The target, a DUF4325 domain-containing protein from Candidatus Nitrosocosmicus sp. SS, is represented by this sequence: MPIIYVASIKDIFTSNLMTIPDIDNKLNKELFNKPYEEIIVDFSGIITISQDFANHYLLNKSKSEKTIHEVNLPLFLQNMFENIVF

The starting design is a minibinder of 91 residues: QALSSASARLTADLILALLKILQRYQRRAEDDDDAAPVRIIIPDGGRRFTLTFPIGADATREDYKELFRRNFRVPEDFDRIFDRAWRAFSQ

Modelled complex:
Amino acid sequence: MPIIYVASIKDIFTSNLMTIPDIDNKLNKELFNKPYEEIIVDFSGIITISQDFANHYLLNKSKSEKTIHEVNLPLFLQNMFENIVF
Amino acid sequence: QALSSASARLTADLILALLKILQRYQRRAEDDDDAAPVRIIIPDGGRRFTLTFPIGADATREDYKELFRRNFRVPEDFDRIFDRAWRAFSQ
Repeated sequence: MPIIYVASIKDIFTSNLMTIPDIDNKLNKELFNKPYEEIIVDFSGIITISQDFANHYLLNKSKSEKTIHEVNLPLFLQNMFENIVF
Repeated sequence: QALSSASARLTADLILALLKILQRYQRRAEDDDDAAPVRIIIPDGGRRFTLTFPIGADATREDYKELFRRNFRVPEDFDRIFDRAWRAFSQ
């Protein structure tokens, strides 16, 4: 039976996404290492994001083999994610 | 009882994502005698809500809509939100 986990990134962090100490460990613990088939990451309520946070998020997502779906991305964040190249 | 979590809200974007996921797992279950339900876990504080979506191969638009109504506490504008998601899903 496939299990889909819905995660609120605002609840994991805050409405203002900024780099914190141990950010990679927290991203993996709360999102990318969850023992579920797929993760829906809900970006509702995000007001700001630093470039450095976005880089850490996308880098850890790219290293994960888990299926990740972002929903409710504000337009500024969609544009930011599209411009980050690894 | 199947109630949606306060930390996740039904939007057209979330419904669309769920519809795409449900369709993919239906295709994977084609070789089974029984359709495999999809389980959705929504955290709510220190608890978890678990919703089960048993979808048959010939489910209609209204079957999916009723599944969401039955398994989530839907917002007042759910019909509009679902119709938007369904249009995007059906492209």

The site centres on the target's N-terminal strand, where the backbone of P2, I4 and V6 pairs with binder strand 1. Binder helix 2 covers the adjacent surface, formed by target I4, I40, H69 and V71 and flanked by the polar E38 and N72. All structures and effects on binding come from a prediction model and are presumably fair estimates, but none has been measured.

The first step is T11->V/L18->R/I21->V. Binder T11 hydrogen-bonds to target N72, L18 rests on target I40, and I21 meets target I4, I40 and H69. The variant is predicted to bind far worse and cannot be placed reliably. Burying an arginine against hydrophobic surface is a plausible cause, although the loss of the threonine hydroxyl may contribute.

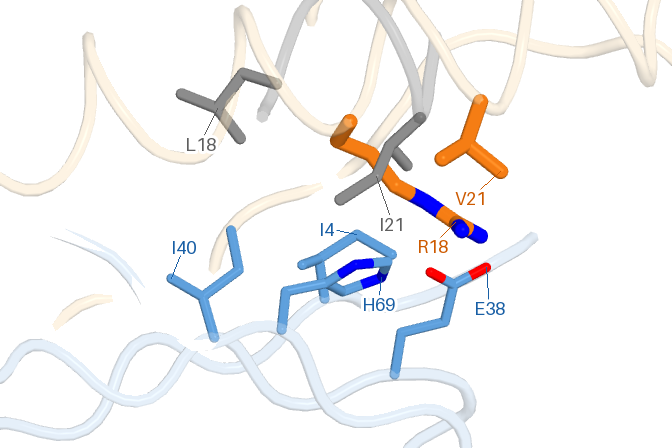
I21->V/L18->R laid onto the earlier pose near target I4, E38, I40 and H69, with old side chains gray, new ones orange and target residues blue. The close-ups each come from a single predicted structure, whose polar contacts are dashed; a bond that most other predictions lack is treated as absent in the text.

In I21->L/G45->N/R48->E, the same helix isoleucine changes along with G45, which has no stable contact, and R48, which grazes target Y36. The ranking is essentially unchanged, and the starting sequence remains the working design. Leucine reaches the same target residues as isoleucine, which may explain the tolerance here.

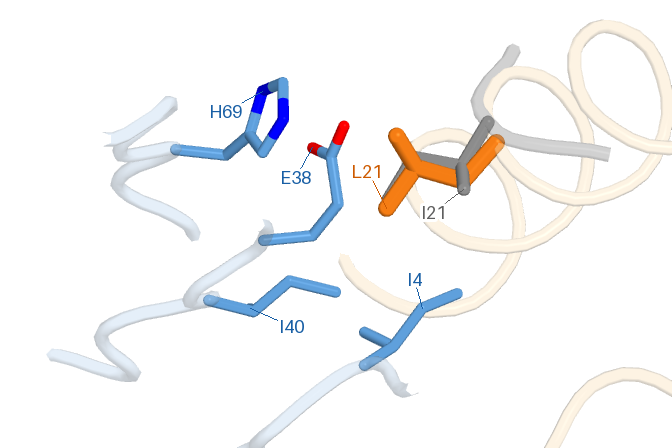
I21->L beside target I4, E38, I40 and H69.

Next, R24->K/V38->F/I41->V alters, respectively, a salt bridge to target E38, contacts with target P2 and I4, and contacts with target I3, Y5 and Y36. The variant scores level with the working design and is not kept. Lysine and phenylalanine retain their predecessors' partners, and valine gives up target Y36 but preserves the strand pairing, so little appears to be disturbed.

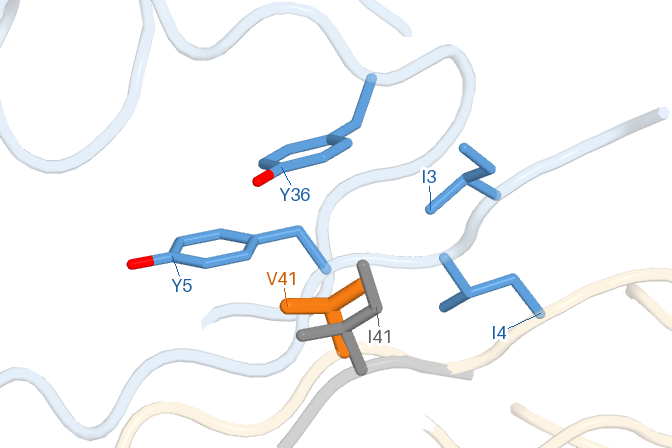
I41->V beside target I3, I4, Y5 and Y36.

Before Y25->R/R39->K/I42->K, binder Y25 lies against target P2 and hydrogen-bonds to target E38, R39 touches target M1 and I3, and I42 covers target V6. The mutant ranks far lower, with no dependable binding geometry. Charges replacing the tyrosine and isoleucine seem likelier causes than the conservative R39->K.

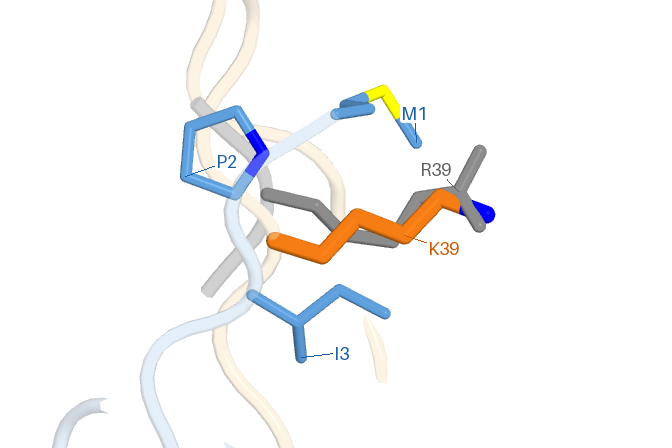
R39->K near target M1, P2 and I3.

The step R24->M/R39->E/I41->A changes the salt-bridge partner of target E38 and two strand residues that together touch target M1, I3, Y5 and Y36. The modelled interface deteriorates. Methionine only brushes target E38 and alanine no longer reaches target I3, whereas glutamate keeps the arginine's contacts, which points to the lost salt bridge or thinner packing.

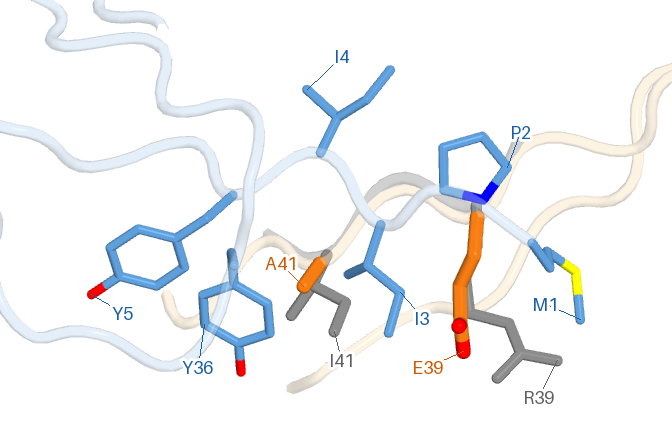
I41->A/R39->E along target M1 to Y5, with Y36.

With R9->S/Y25->V/R48->I, the tyrosine over target P2 and E38 is replaced, as are two arginines in marginal contact with target D42 and Y36. Predicted binding stays about the same, and the working design is retained. Valine keeps only target P2, and binder I21 and V38 lose some packing, while S9 gains a backbone hydrogen bond to target D42. The contacts do not readily explain why these losses cost so little.

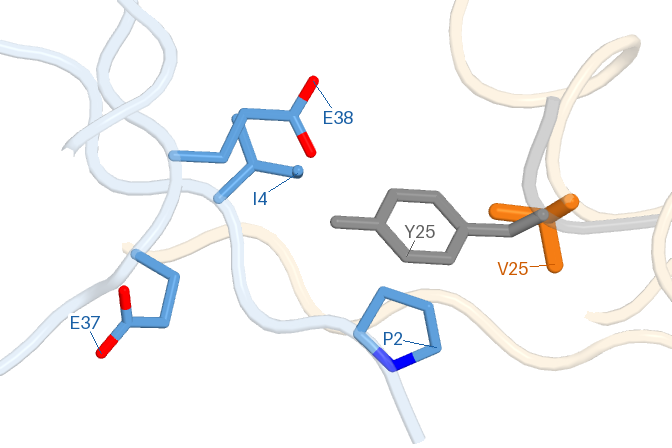
Y25->V near target P2, I4, E37 and E38.

The pair D13->I/I40->F replaces an aspartate that touches target V71 and hydrogen-bonds to the backbone of target N72, and an isoleucine seated on target I4. The result is a far poorer predicted binder, whose position on the target is uncertain. An isoleucine side chain cannot form that hydrogen bond, and phenylalanine may crowd the strand; either could be responsible.

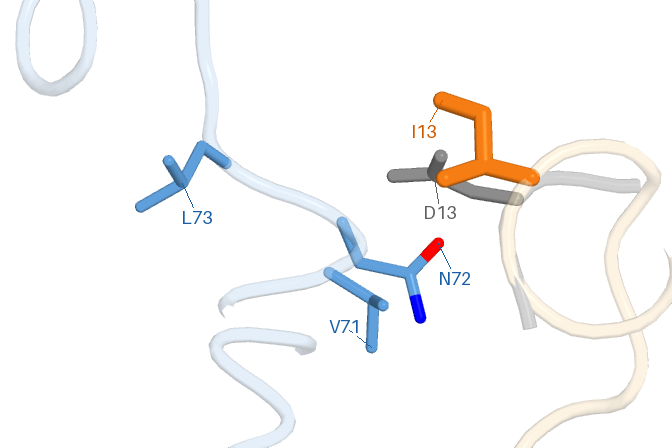
D13->I near target V71, N72 and L73.

In D13->E/R39->P, that aspartate changes together with a residue whose backbone pairs with target P2 and I4. The variant scores below the working design. Glutamate holds the bond to target N72 but leaves V71. Proline, having no amide hydrogen, loses the bond to target P2, which probably frays the strand pairing.

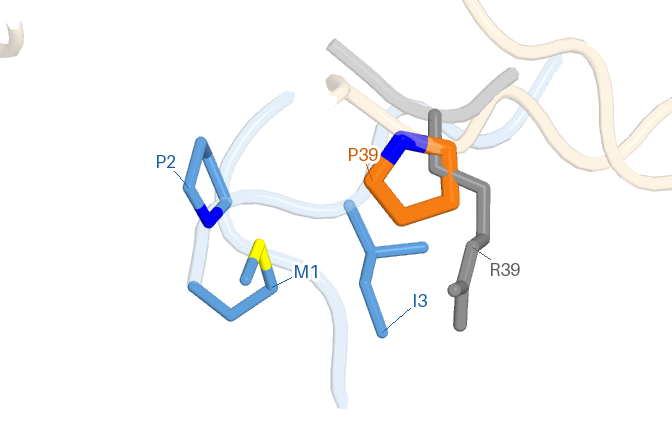
R39->P beside target M1, P2 and I3.

The combination D13->E/I21->L/A35->E involves the helix residues over target V71 and N72 and over target I4, I40 and H69, plus a loop alanine with no lasting contact. It is predicted to bind worse. Leucine keeps its partners and binder E35 finds none, while E13 again loses target V71. Since I21->L is tolerated in an earlier combination, suspicion falls on the longer acid at position 13.

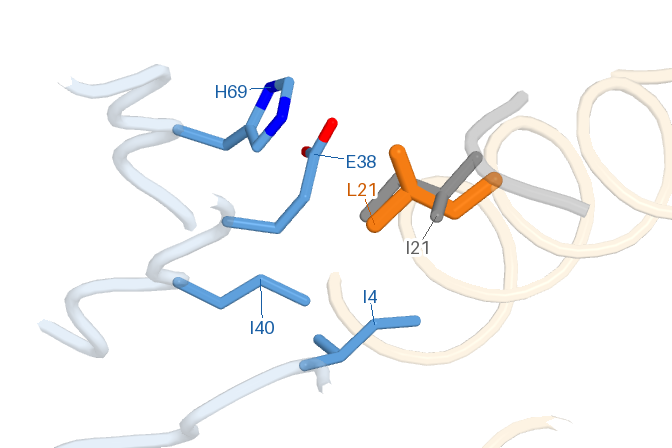
I21->L among target I4, E38, I40 and H69.

The step R24->K/I40->V shortens the binder residues that pair with target E38 and lean on target I4. The modelled interface improves, and this becomes the working design. Both interactions persist, so they offer no direct explanation. R24->K also appears in a neutral step, hinting that the smaller valine lets helix and strand settle more closely, but neither mutation is tested alone.

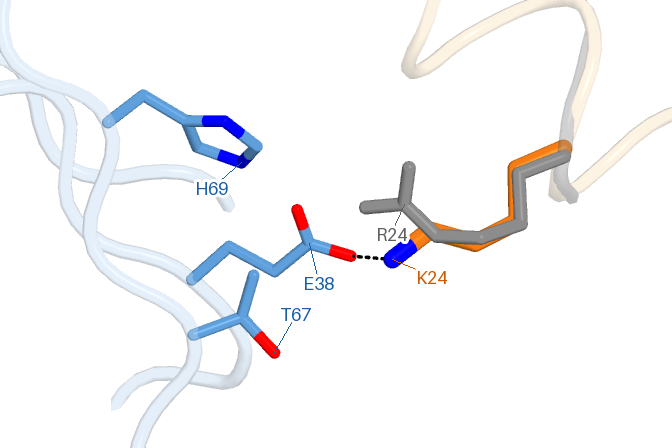
R24->K near target E38, T67 and H69.

On this background comes R39->E/I41->V/D44->K. Binder R39 now touches target M1, I41 meets target I3, Y5 and Y36, and D44 has no regular partner. The variant ranks higher, and all three mutations are carried forward. The backbone pairing is intact, valine releases target Y36, and K44 makes no stable contact. A better charge distribution is conceivable, but R39->E and I41->V each occur earlier in steps that bring no gain, and the cause remains open.

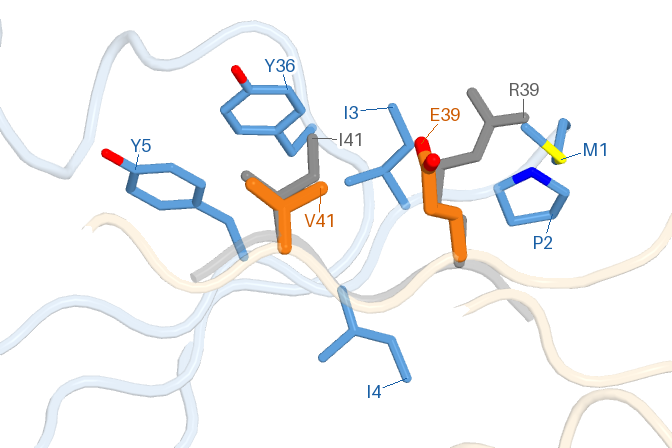
I41->V/R39->E along target M1 to Y5, with Y36.

The mutations E39->I/V41->M revisit the strand side chains lying on target M1 and on target I3 and Y5. This design scores far below the working design. Isoleucine adds target I3 and methionine adds target Y36, yet binder L14 loses target V6 and binder L22 loses target I4. Extra contact along the strand may come at the expense of the helix's fit.

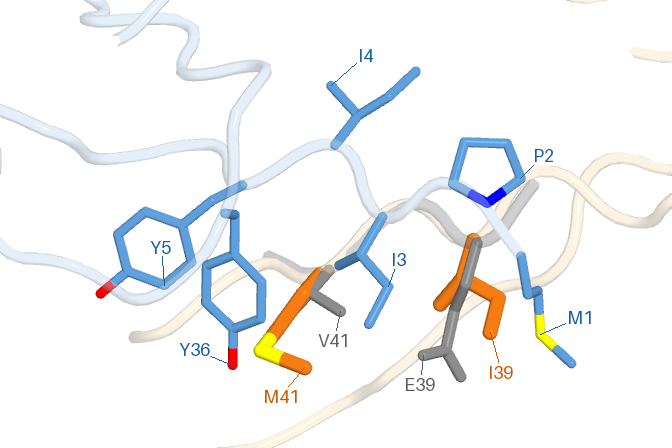
V41->M/E39->I along target M1 to Y5, with Y36.

The next step is I21->L/P43->L/R48->E. In the working design, I21 contacts target I4, E38, I40 and H69, P43 sits on target Y5, and R48 now hydrogen-bonds to target Y36. Predicted binding is much worse. Both leucines keep the existing partners, and new backbone bonds form to target V6 and D11, but E48 leaves target Y36 and binder L22 leaves target I4. The losses apparently outweigh the added bonds.

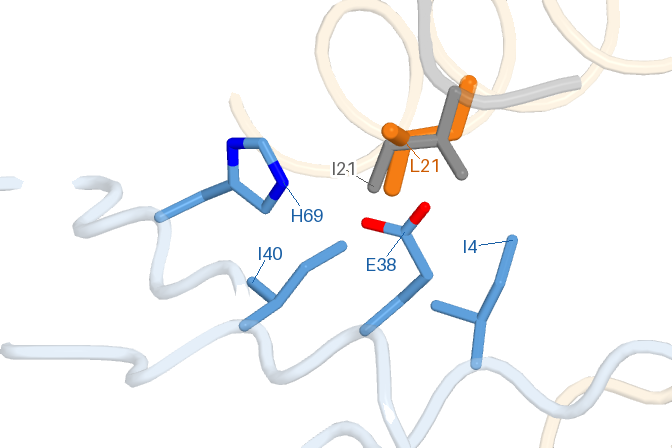
I21->L facing target I4, E38, I40 and H69.

Within helix 2, L14->A/A17->E/L18->I replaces two leucines that together cover target I4, V6 and I40, and an alanine just within reach of target I40 and V71. The modelled interface deteriorates sharply. Glutamate gains a hydrogen bond to target H69, and binder R28 a salt bridge to target E37. However, A14 only skims target V71, binder I18 and L22 miss target I4, and D13 loses its bond to target N72. New polar contacts seem a poor substitute for hydrophobic coverage.

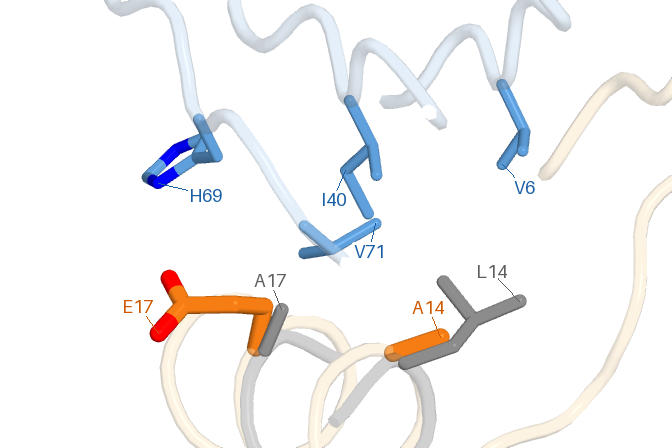
L14->A/A17->E near target V6, I40, H69 and V71.

In L18->I/R48->E/T52->I, the original residues cover target I4 and I40, bond to target Y36, and lack a consistent contact, respectively. The variant ranks far lower. Glutamate still bonds to target Y36, but I18 scarcely reaches target I40 and binder L22 parts from target I4. A β-branched side chain may fit this helix position poorly, though the charge reversal could also matter.

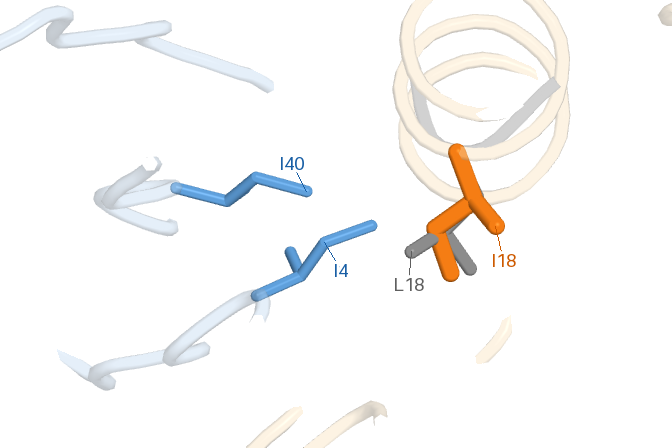
L18->I beside target I4 and I40.

The step I21->L/R48->E changes only the helix residue over target I4, E38, I40 and H69 and the partner of target Y36. It yields a far poorer predicted binder, although both mutations belong to a neutral step on the starting design. The bond to target Y36 survives, but L21 loses target E38, and binder L18 and L22 both lose target I4. The more closely fitted helix may now be less forgiving of a change in shape.

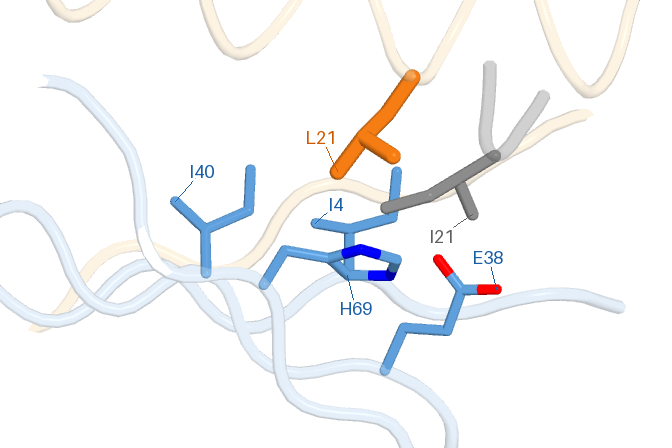
I21->L with target I4, E38, I40 and H69.

With A36->V/P43->L/R48->E, an alanine at the fringe of target M1 and P2 changes alongside the residues touching target Y5 and Y36. The variant scores below the working design. Valine meets target P2, L43 adds a backbone bond to target V6, and E48 keeps target Y36. Meanwhile binder L14 and L22 lose target V6 and I4, again suggesting that gains around the strand do not repay a looser helix.

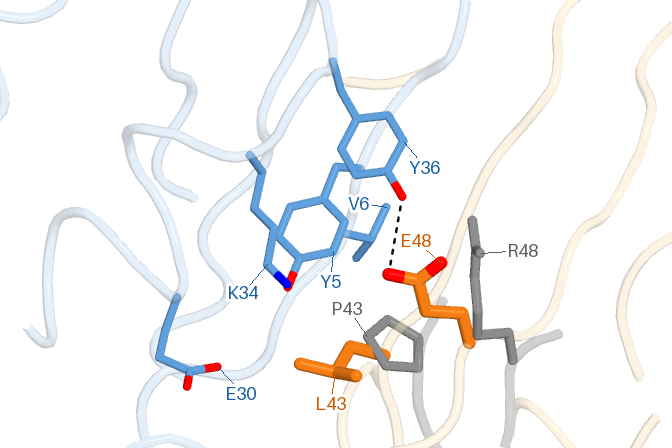
P43->L/R48->E near target Y5, V6, E30, K34 and Y36.

The best design overall carries R24->K/R39->E/I40->V/I41->V/D44->K, has a confidently modelled interface, and is predicted to bind far better than the start. Its sequence is: QALSSASARLTADLILALLKILQKYQRRAEDDDDAAPVEVVIPKGGRRFTLTFPIGADATREDYKELFRRNFRVPEDFDRIFDRAWRAFSQ

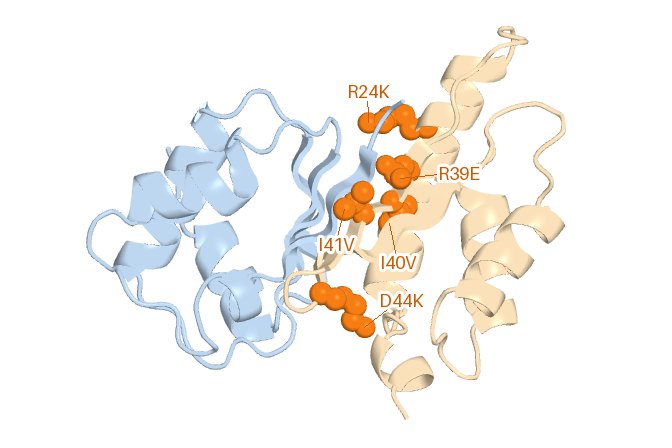
The final complex, with the target pale blue, the binder pale orange and side chains that differ from the start as orange spheres.

For this target, the predictions favor a binder strand paired with the backbone of target P2, I4 and V6, beside a helix that closely covers target I4, V6 and I40. Binder positions 39 and 41 supply the pairing. The best combination has glutamate at 39, compact valines at 38, 40 and 41, isoleucine at 42 and proline at 43. On the helix, the predictions favor leucines at 14, 18 and 22 and isoleucine at 21; every poorer variant of the best design loses the contact between binder L22 and target I4. Polar residues line the rim: binder T11 and D13 at target N72, K24 and the more replaceable Y25 at target E38, and R48 at target Y36.

The predictions disfavor proline at binder position 39, charge at the hydrophobic positions 18 and 42, bulkier residues at 40 and 41, replacement of D13, and smaller or reshaped side chains on the helix face. Glutamate at 48 also accompanies poorer outcomes in the best design's background. Because the mutations are tested in groups, these preferences are inferences, but together they suggest that added peripheral contacts are worth little if they loosen the helix's hold on the target's hydrophobic surface.